# Designing a minibinder for a family 9 glycosyltransferase

The target is a bacterial glycosyltransferase family 9 protein.

Target sequence: MGVIKGKIQRGLGESKNTVHEQIPFFRECFPEVASCQEGTINILLEKPLVILTPDFTSAPLPWHPAFKVVKGGEVFKFVRCSITVEGCKPVKAWIYKAQFSPYHDNPFYIEVIAPPIGFSGEPNCSIEILSHCSEGFVVVDDSERPAATT

Starting binder sequence: MEKNIYFIKVIFDADAKEVLKIIKLYNDGSSEEYPEEDLPKNVSLEDVKKLVDKLVEEAMEELKGKGRRLALVYTEYYPEQDVYIFNALFLKR

This is the structural model for those sequences.
Amino acid sequence: MGVIKGKIQRGLGESKNTVHEQIPFFRECFPEVASCQEGTINILLEKPLVILTPDFTSAPLPWHPAFKVVKGGEVFKFVRCSITVEGCKPVKAWIYKAQFSPYHDNPFYIEVIAPPIGFSGEPNCSIEILSHCSEGFVVVDDSERPAATT
Amino acid sequence: MEKNIYFIKVIFDADAKEVLKIIKLYNDGSSEEYPEEDLPKNVSLEDVKKLVDKLVEEAMEELKGKGRRLALVYTEYYPEQDVYIFNALFLKR
């Protein structure tokens, strides 16, 4: 698997609150992410990424009762990766996929959680799926990127 | 440029026998989501599989001759919820 290039984007503005509420559940079921910042790094990829076999899939987690959720809560999937933000050292991170996130509908757009990485603005970055930790994913070859959904 | 479908998602609650969401995404960033009154209820998994097949066939017909292909069809199953999420991705050749 090669390195997938992308650009960090401002998110919907809700991710800090959302991840803050979710992390206590993750600490129990997937403690690898215990030291991550309470927010996502949102990345628009140059190539689409579809994850078929995540490294970890949670049980339904009842992290937010106000969301419309199917029976018992929301399922979360994680893929171990390395993120290299332009001007920074590579950092171990996790592609984070919430079952009902609208970002699930755009395969060029991923959400990553990581320990603090000290960057500002919207720098370029690269993602490398960690081969020794990862179970299959699909980078779908496409020459045209759809416009971001809202 | 022509507006072309690139993604279809169908969310099915097999326990409740209800389709919860049908959405089509287009390459211009627009989307079409079925209103709740048009979502099938009292349906089996087999009914929904046929619905997904029909949606994919209609999309393929709409894309015929436009240099686009069915790139990936994948289904996610969440056993603790008995929920299926059907996905179809259409990309440029």

Every structure and effect on binding described here comes from computation, not experiment.

## Trial 1: Tyr6 and Arg68

The binder receives phenylalanine in place of Tyr6, which rests against target Pro146, and lysine in place of Arg68, which forms a salt bridge with target Glu144. The ranking is essentially unchanged, so the starting design remains the baseline. Both contacts survive, and Phe6 also touches target Asn106. Keeping the ring and the positive charge apparently suffices.

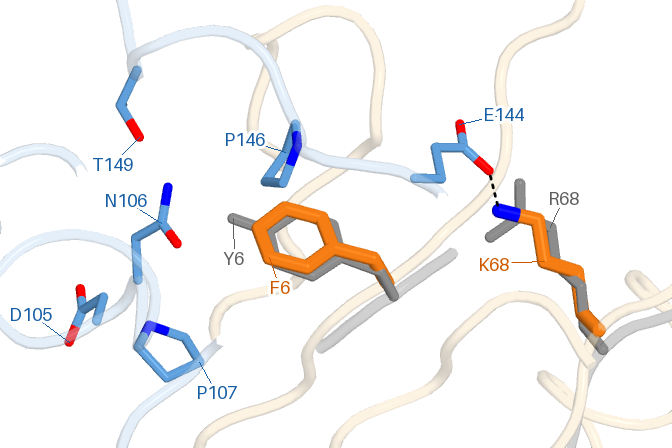
Phenylalanine in place of Tyr6 and lysine in place of Arg68, with old side chains gray, new ones orange, and target residues, including Glu144 and Pro146, blue. Each close-up shows one of several predicted models, with close polar atoms joined by dashes; the text counts only contacts that most of the models share.

## Trial 2: Leu72

Tyrosine goes in place of binder Leu72, a strand residue lying against target Val50. The design ranks lower. Tyr72 still meets Val50, so the contacts leave the decline unexplained, though a larger, more polar group may fit less comfortably.

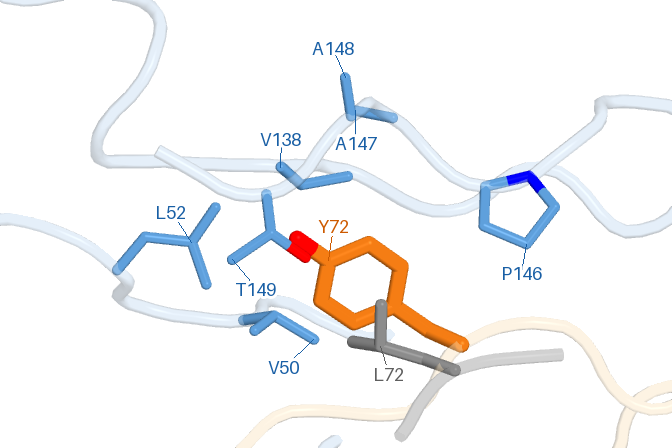
Tyrosine in place of Leu72, near target Val50 and Leu52.

## Trial 3: Tyr78 and Leu89

The binder takes alanine in place of Tyr78, which touches target Val75, Lys77 and Gln99, and tyrosine in place of Leu89, which touches target Val140. The modelled interface deteriorates sharply, and no reliable binding arrangement emerges. Lost packing at position 78, crowding at 89, or both could be responsible.

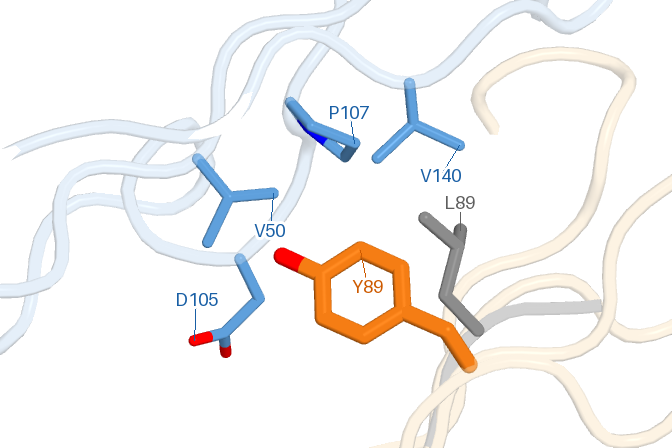
Tyrosine in place of Leu89, near target Pro107 and Val140.

## Trial 4: Tyr74 and Tyr78

Leucine in place of binder Tyr74, which covers target Val50 and Leu52, accompanies phenylalanine in place of Tyr78, beside target Lys77. These swaps are expected to reduce affinity. The binder's placement becomes uncertain, and the effect of losing one tyrosine's ring cannot be separated from that of losing the other's hydroxyl.

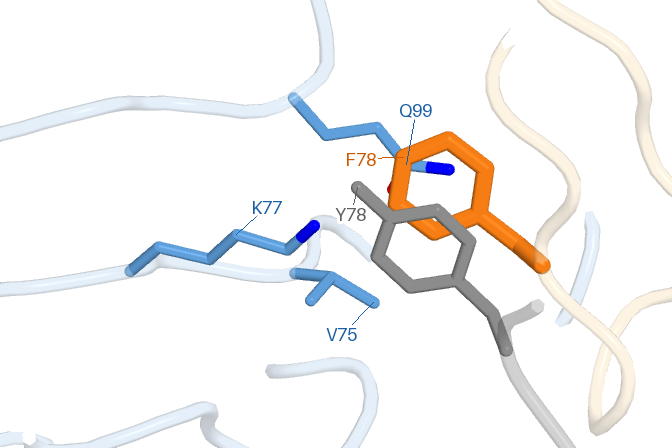
Phenylalanine in place of Tyr78, near target Val75, Lys77 and Gln99.

## Trial 5: Val73

Arginine goes in place of binder Val73, a strand residue with no persistent target contact. The swap is predicted to boost binding and enters the baseline. Arg73 makes no lasting contact either, so any benefit is presumably indirect, perhaps through charge or the positioning of its strand.

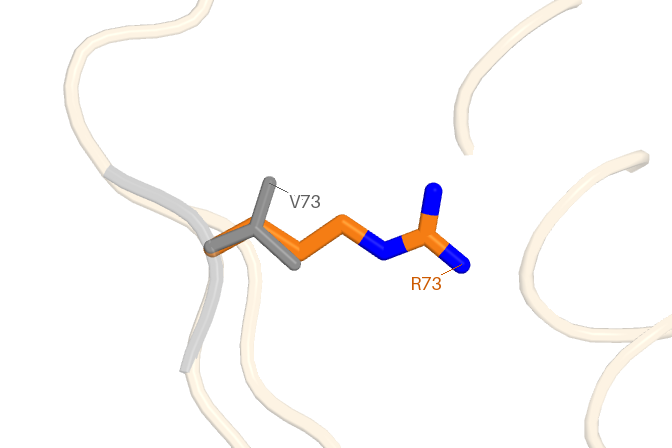
Arginine in place of Val73, with no target residue close enough to draw.

## Trial 6: Val56 and Arg93

The binder receives glutamate in place of Val56, a helix residue without a regular target partner, and lysine in place of Arg93, which grazes target Ser143. By the model, this design is less likely to bind.

Neither new residue engages the target. Elsewhere, binder Tyr6 gains a hydrogen bond to target Asn106, binder Leu25 meets that same residue, and binder Lys21 pairs with target Asp105, while binder Leu89 leaves target Pro107. Added contacts need not mean a better fit.

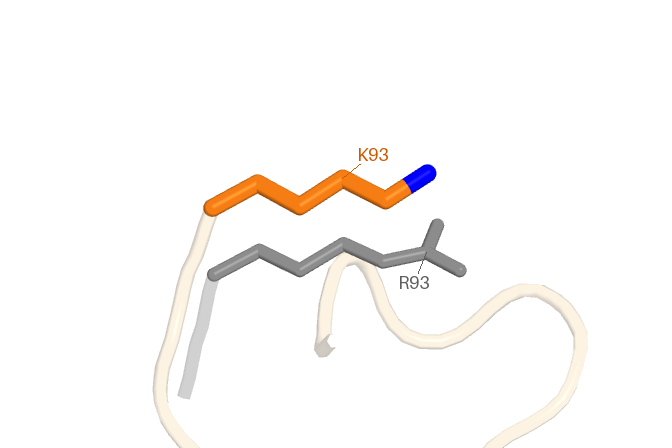
Lysine in place of Arg93, with no target residue in range.

## Trial 7: Phe7

Alanine is tried in place of binder Phe7, which lies against target Asp105. The variant ranks below the baseline. Ala7 does not maintain the contact, probably because a methyl group cannot span the space the ring fills.

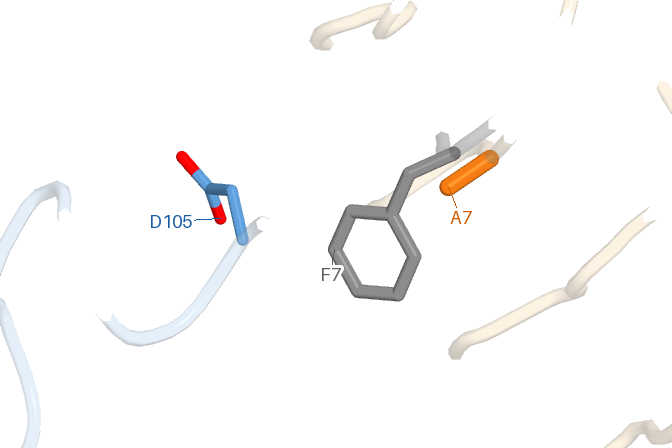
Alanine in place of Phe7, near target Asp105.

## Trial 8: Leu20 and Gln81

This trial puts phenylalanine in place of binder Leu20, which has no consistent target contact, and tryptophan in place of Gln81. From its loop, Gln81 touches target Pro60 and Lys71 and hydrogen-bonds to target Gln99 and the Gly73 backbone.

Together, the swaps are predicted to diminish binding greatly. The complex cannot be modelled with confidence. Tryptophan is unlikely to reproduce the amide's hydrogen bonds, although Phe20 could also disturb the binder's fold.

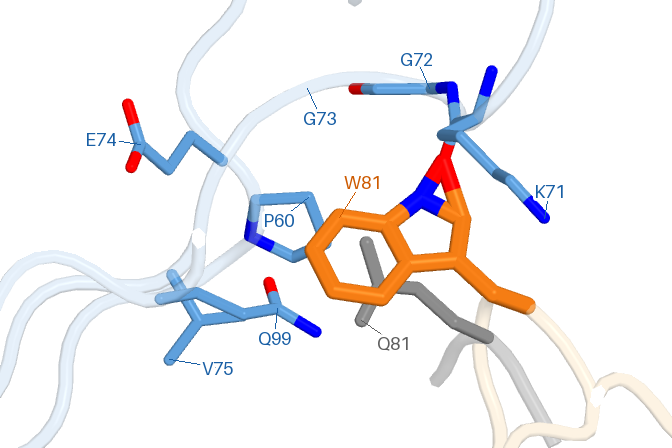
Tryptophan in place of Gln81, near target Pro60, Gly73 and Gln99.

## Trial 9: Phe7

Glutamine goes in place of binder Phe7, the ring beside target Asp105. The design ranks far lower, with no dependable docking arrangement. Since both alanine and this longer, polar residue fall short, the position seems to favor a large hydrophobic surface.

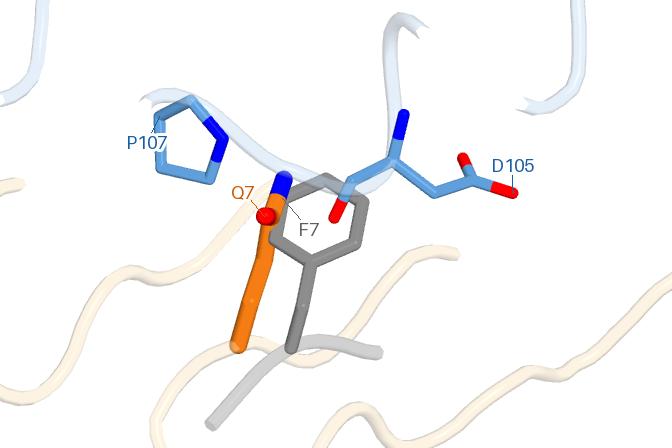
Glutamine in place of Phe7, near target Asp105 and Pro107.

## Trial 10: Phe7 and Tyr78

The binder takes serine in place of Phe7, next to target Asp105, and glutamine in place of Tyr78, next to target Val75, Lys77 and Gln99. The pair is expected to reduce affinity severely. No convincing placement results, which fits a need for aromatic packing without showing which swap costs more.

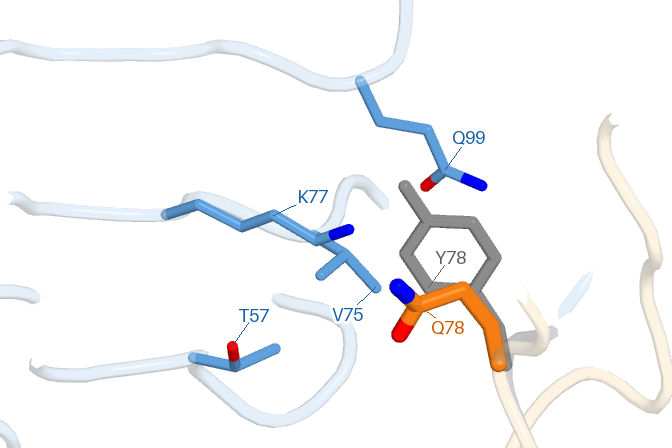
Glutamine in place of Tyr78, near target Val75, Lys77 and Gln99.

## Trial 11: Tyr6

Methionine stands in place of binder Tyr6, which touches target Asn106 and Pro146 in the current baseline. Predicted binding holds roughly level, and the swap is not kept. Met6 retains only Asn106, which binder Leu25 now also meets. An aromatic ring appears optional here.

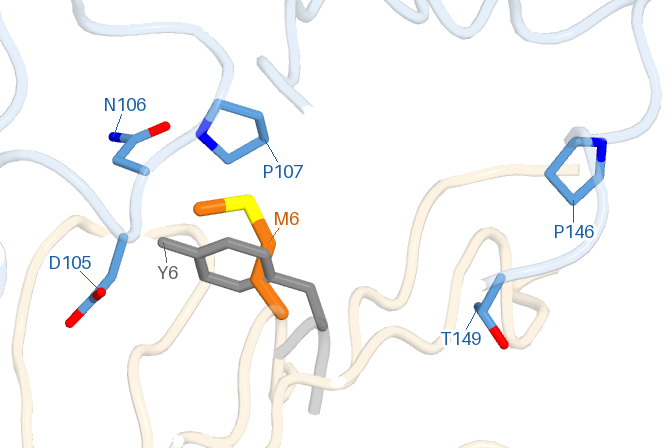
Methionine in place of Tyr6, near target Asn106 and Pro146.

## Trial 12: Leu25

Isoleucine goes in place of binder Leu25, a strand residue resting on target Asp105. The modelled interface deteriorates greatly. Ile25 keeps that contact, so no lost partner accounts for the result. Branching closer to the backbone may suit the space poorly.

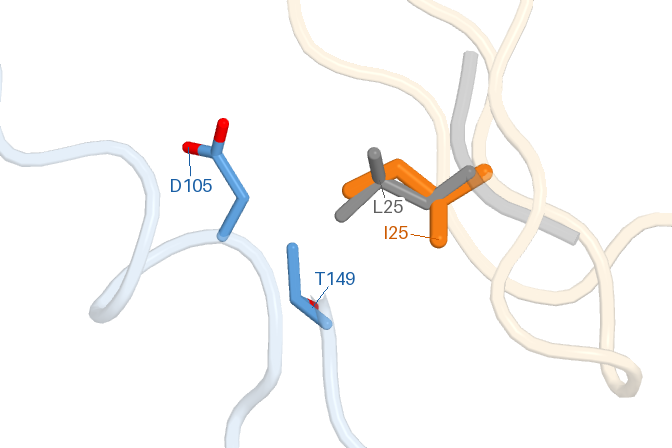
Isoleucine in place of Leu25, near target Asp105 and Thr149.

## Trial 13: Lys9 and Asp13

The binder receives tyrosine in place of Lys9, which touches and forms a salt bridge with target Asp105, and asparagine in place of Asp13, which touches target Lys71. The model finds this design much less likely to bind and cannot position it reliably. Each swap removes a charge opposite to its target neighbour's, so either could weaken the attraction.

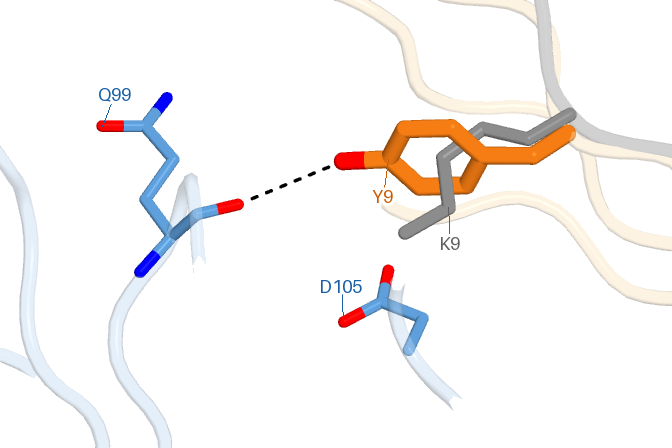
Tyrosine in place of Lys9, near target Gln99 and Asp105.

## Trial 14: Arg93

Glutamine is tried in place of binder Arg93, the terminal residue that brushes target Ser143. The ranking hardly moves, and the baseline stands. Gln93 has no lasting target contact, suggesting that neither this light touch nor the charge matters much.

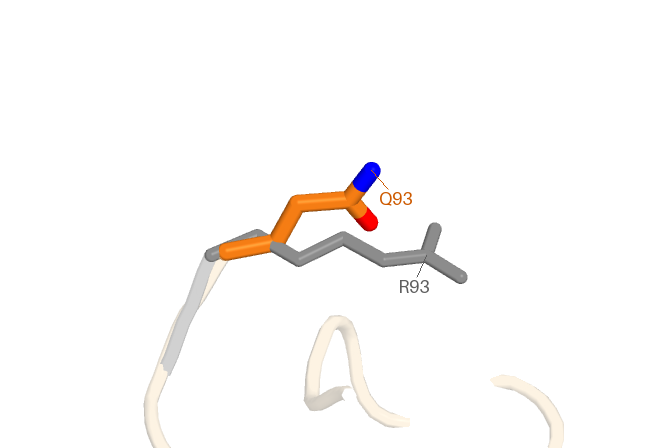
Glutamine in place of Arg93, with no target residue near enough to show.

## Trial 15: Asp15

Glutamate goes in place of binder Asp15, a loop residue salt-bridged to target Lys71. Expected affinity stays about the same, so Asp15 is retained. Glu15 forms the same bridge, the loop and the flexible lysine probably accommodating its extra length.

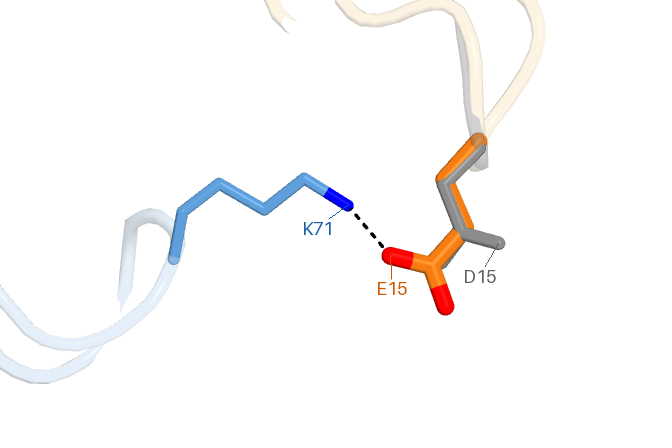
Glutamate in place of Asp15, near target Lys71.

## Trial 16: Leu25 and Arg93

The binder takes arginine in place of Leu25, against target Asp105, and lysine in place of Arg93, in faint contact with target Ser143. The design ranks far higher and becomes the baseline.

Arg25 preserves the packing against Asp105 and adds a salt bridge, while Lys93 has no regular partner. Binder Glu80 gains contact with target Ala59, and binder Lys9 loses its packing against Asp105 but keeps its salt bridge. The new charge pair is the likeliest explanation, although neither swap is tested alone.

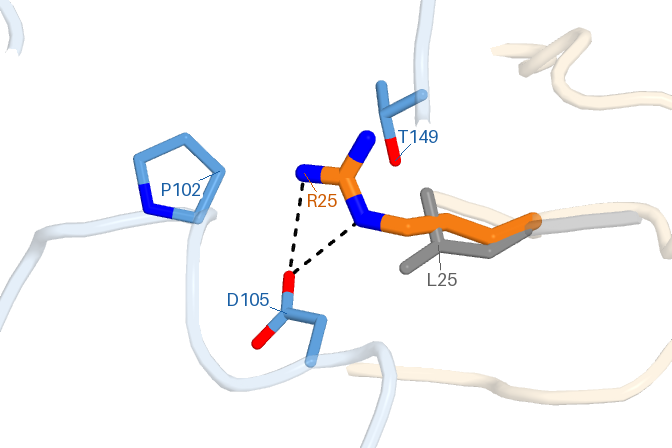
Arginine in place of Leu25, near target Pro102, Asp105 and Thr149.

## The resulting design

The best design carries arginine in place of Leu25, arginine in place of Val73 and lysine in place of Arg93. It ranks far above the start, and its interface is predicted with confidence.

Final binder sequence: MEKNIYFIKVIFDADAKEVLKIIKRYNDGSSEEYPEEDLPKNVSLEDVKKLVDKLVEEAMEELKGKGRRLALRYTEYYPEQDVYIFNALFLKK

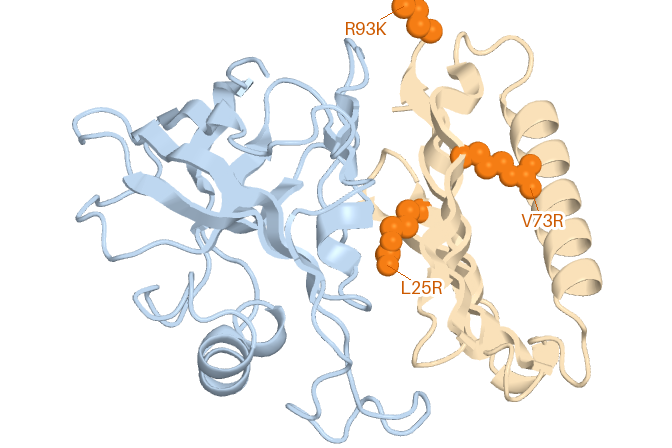
The whole final complex, with the target pale blue, the binder pale orange, and side chains that differ from the start as orange spheres.

## What this target wants

The predictions favor surrounding target Asp105 with positive charge from binder Lys9 and Arg25, alongside the large hydrophobic ring of Phe7. They also favor keeping binder Leu72 and Tyr74 against target Val50, binder Tyr78 against target Val75, Lys77 and Gln99, and the hydrogen-bonding amide of binder Gln81. Evidence for positions 9, 74, 78 and 81, and for arginine at 25, comes only from paired swaps.

Binder position 15 accepts either acidic residue opposite target Lys71, position 68 accepts arginine or lysine opposite target Glu144, and position 6 tolerates tyrosine, phenylalanine or methionine. Arginine is preferred to valine at 73, for reasons the contacts do not reveal.

The predictions discourage small or polar residues at binder position 7, isoleucine at 25 and tyrosine at 72, and suggest caution about removing the interface's complementary charges or the tyrosines at 74 and 78.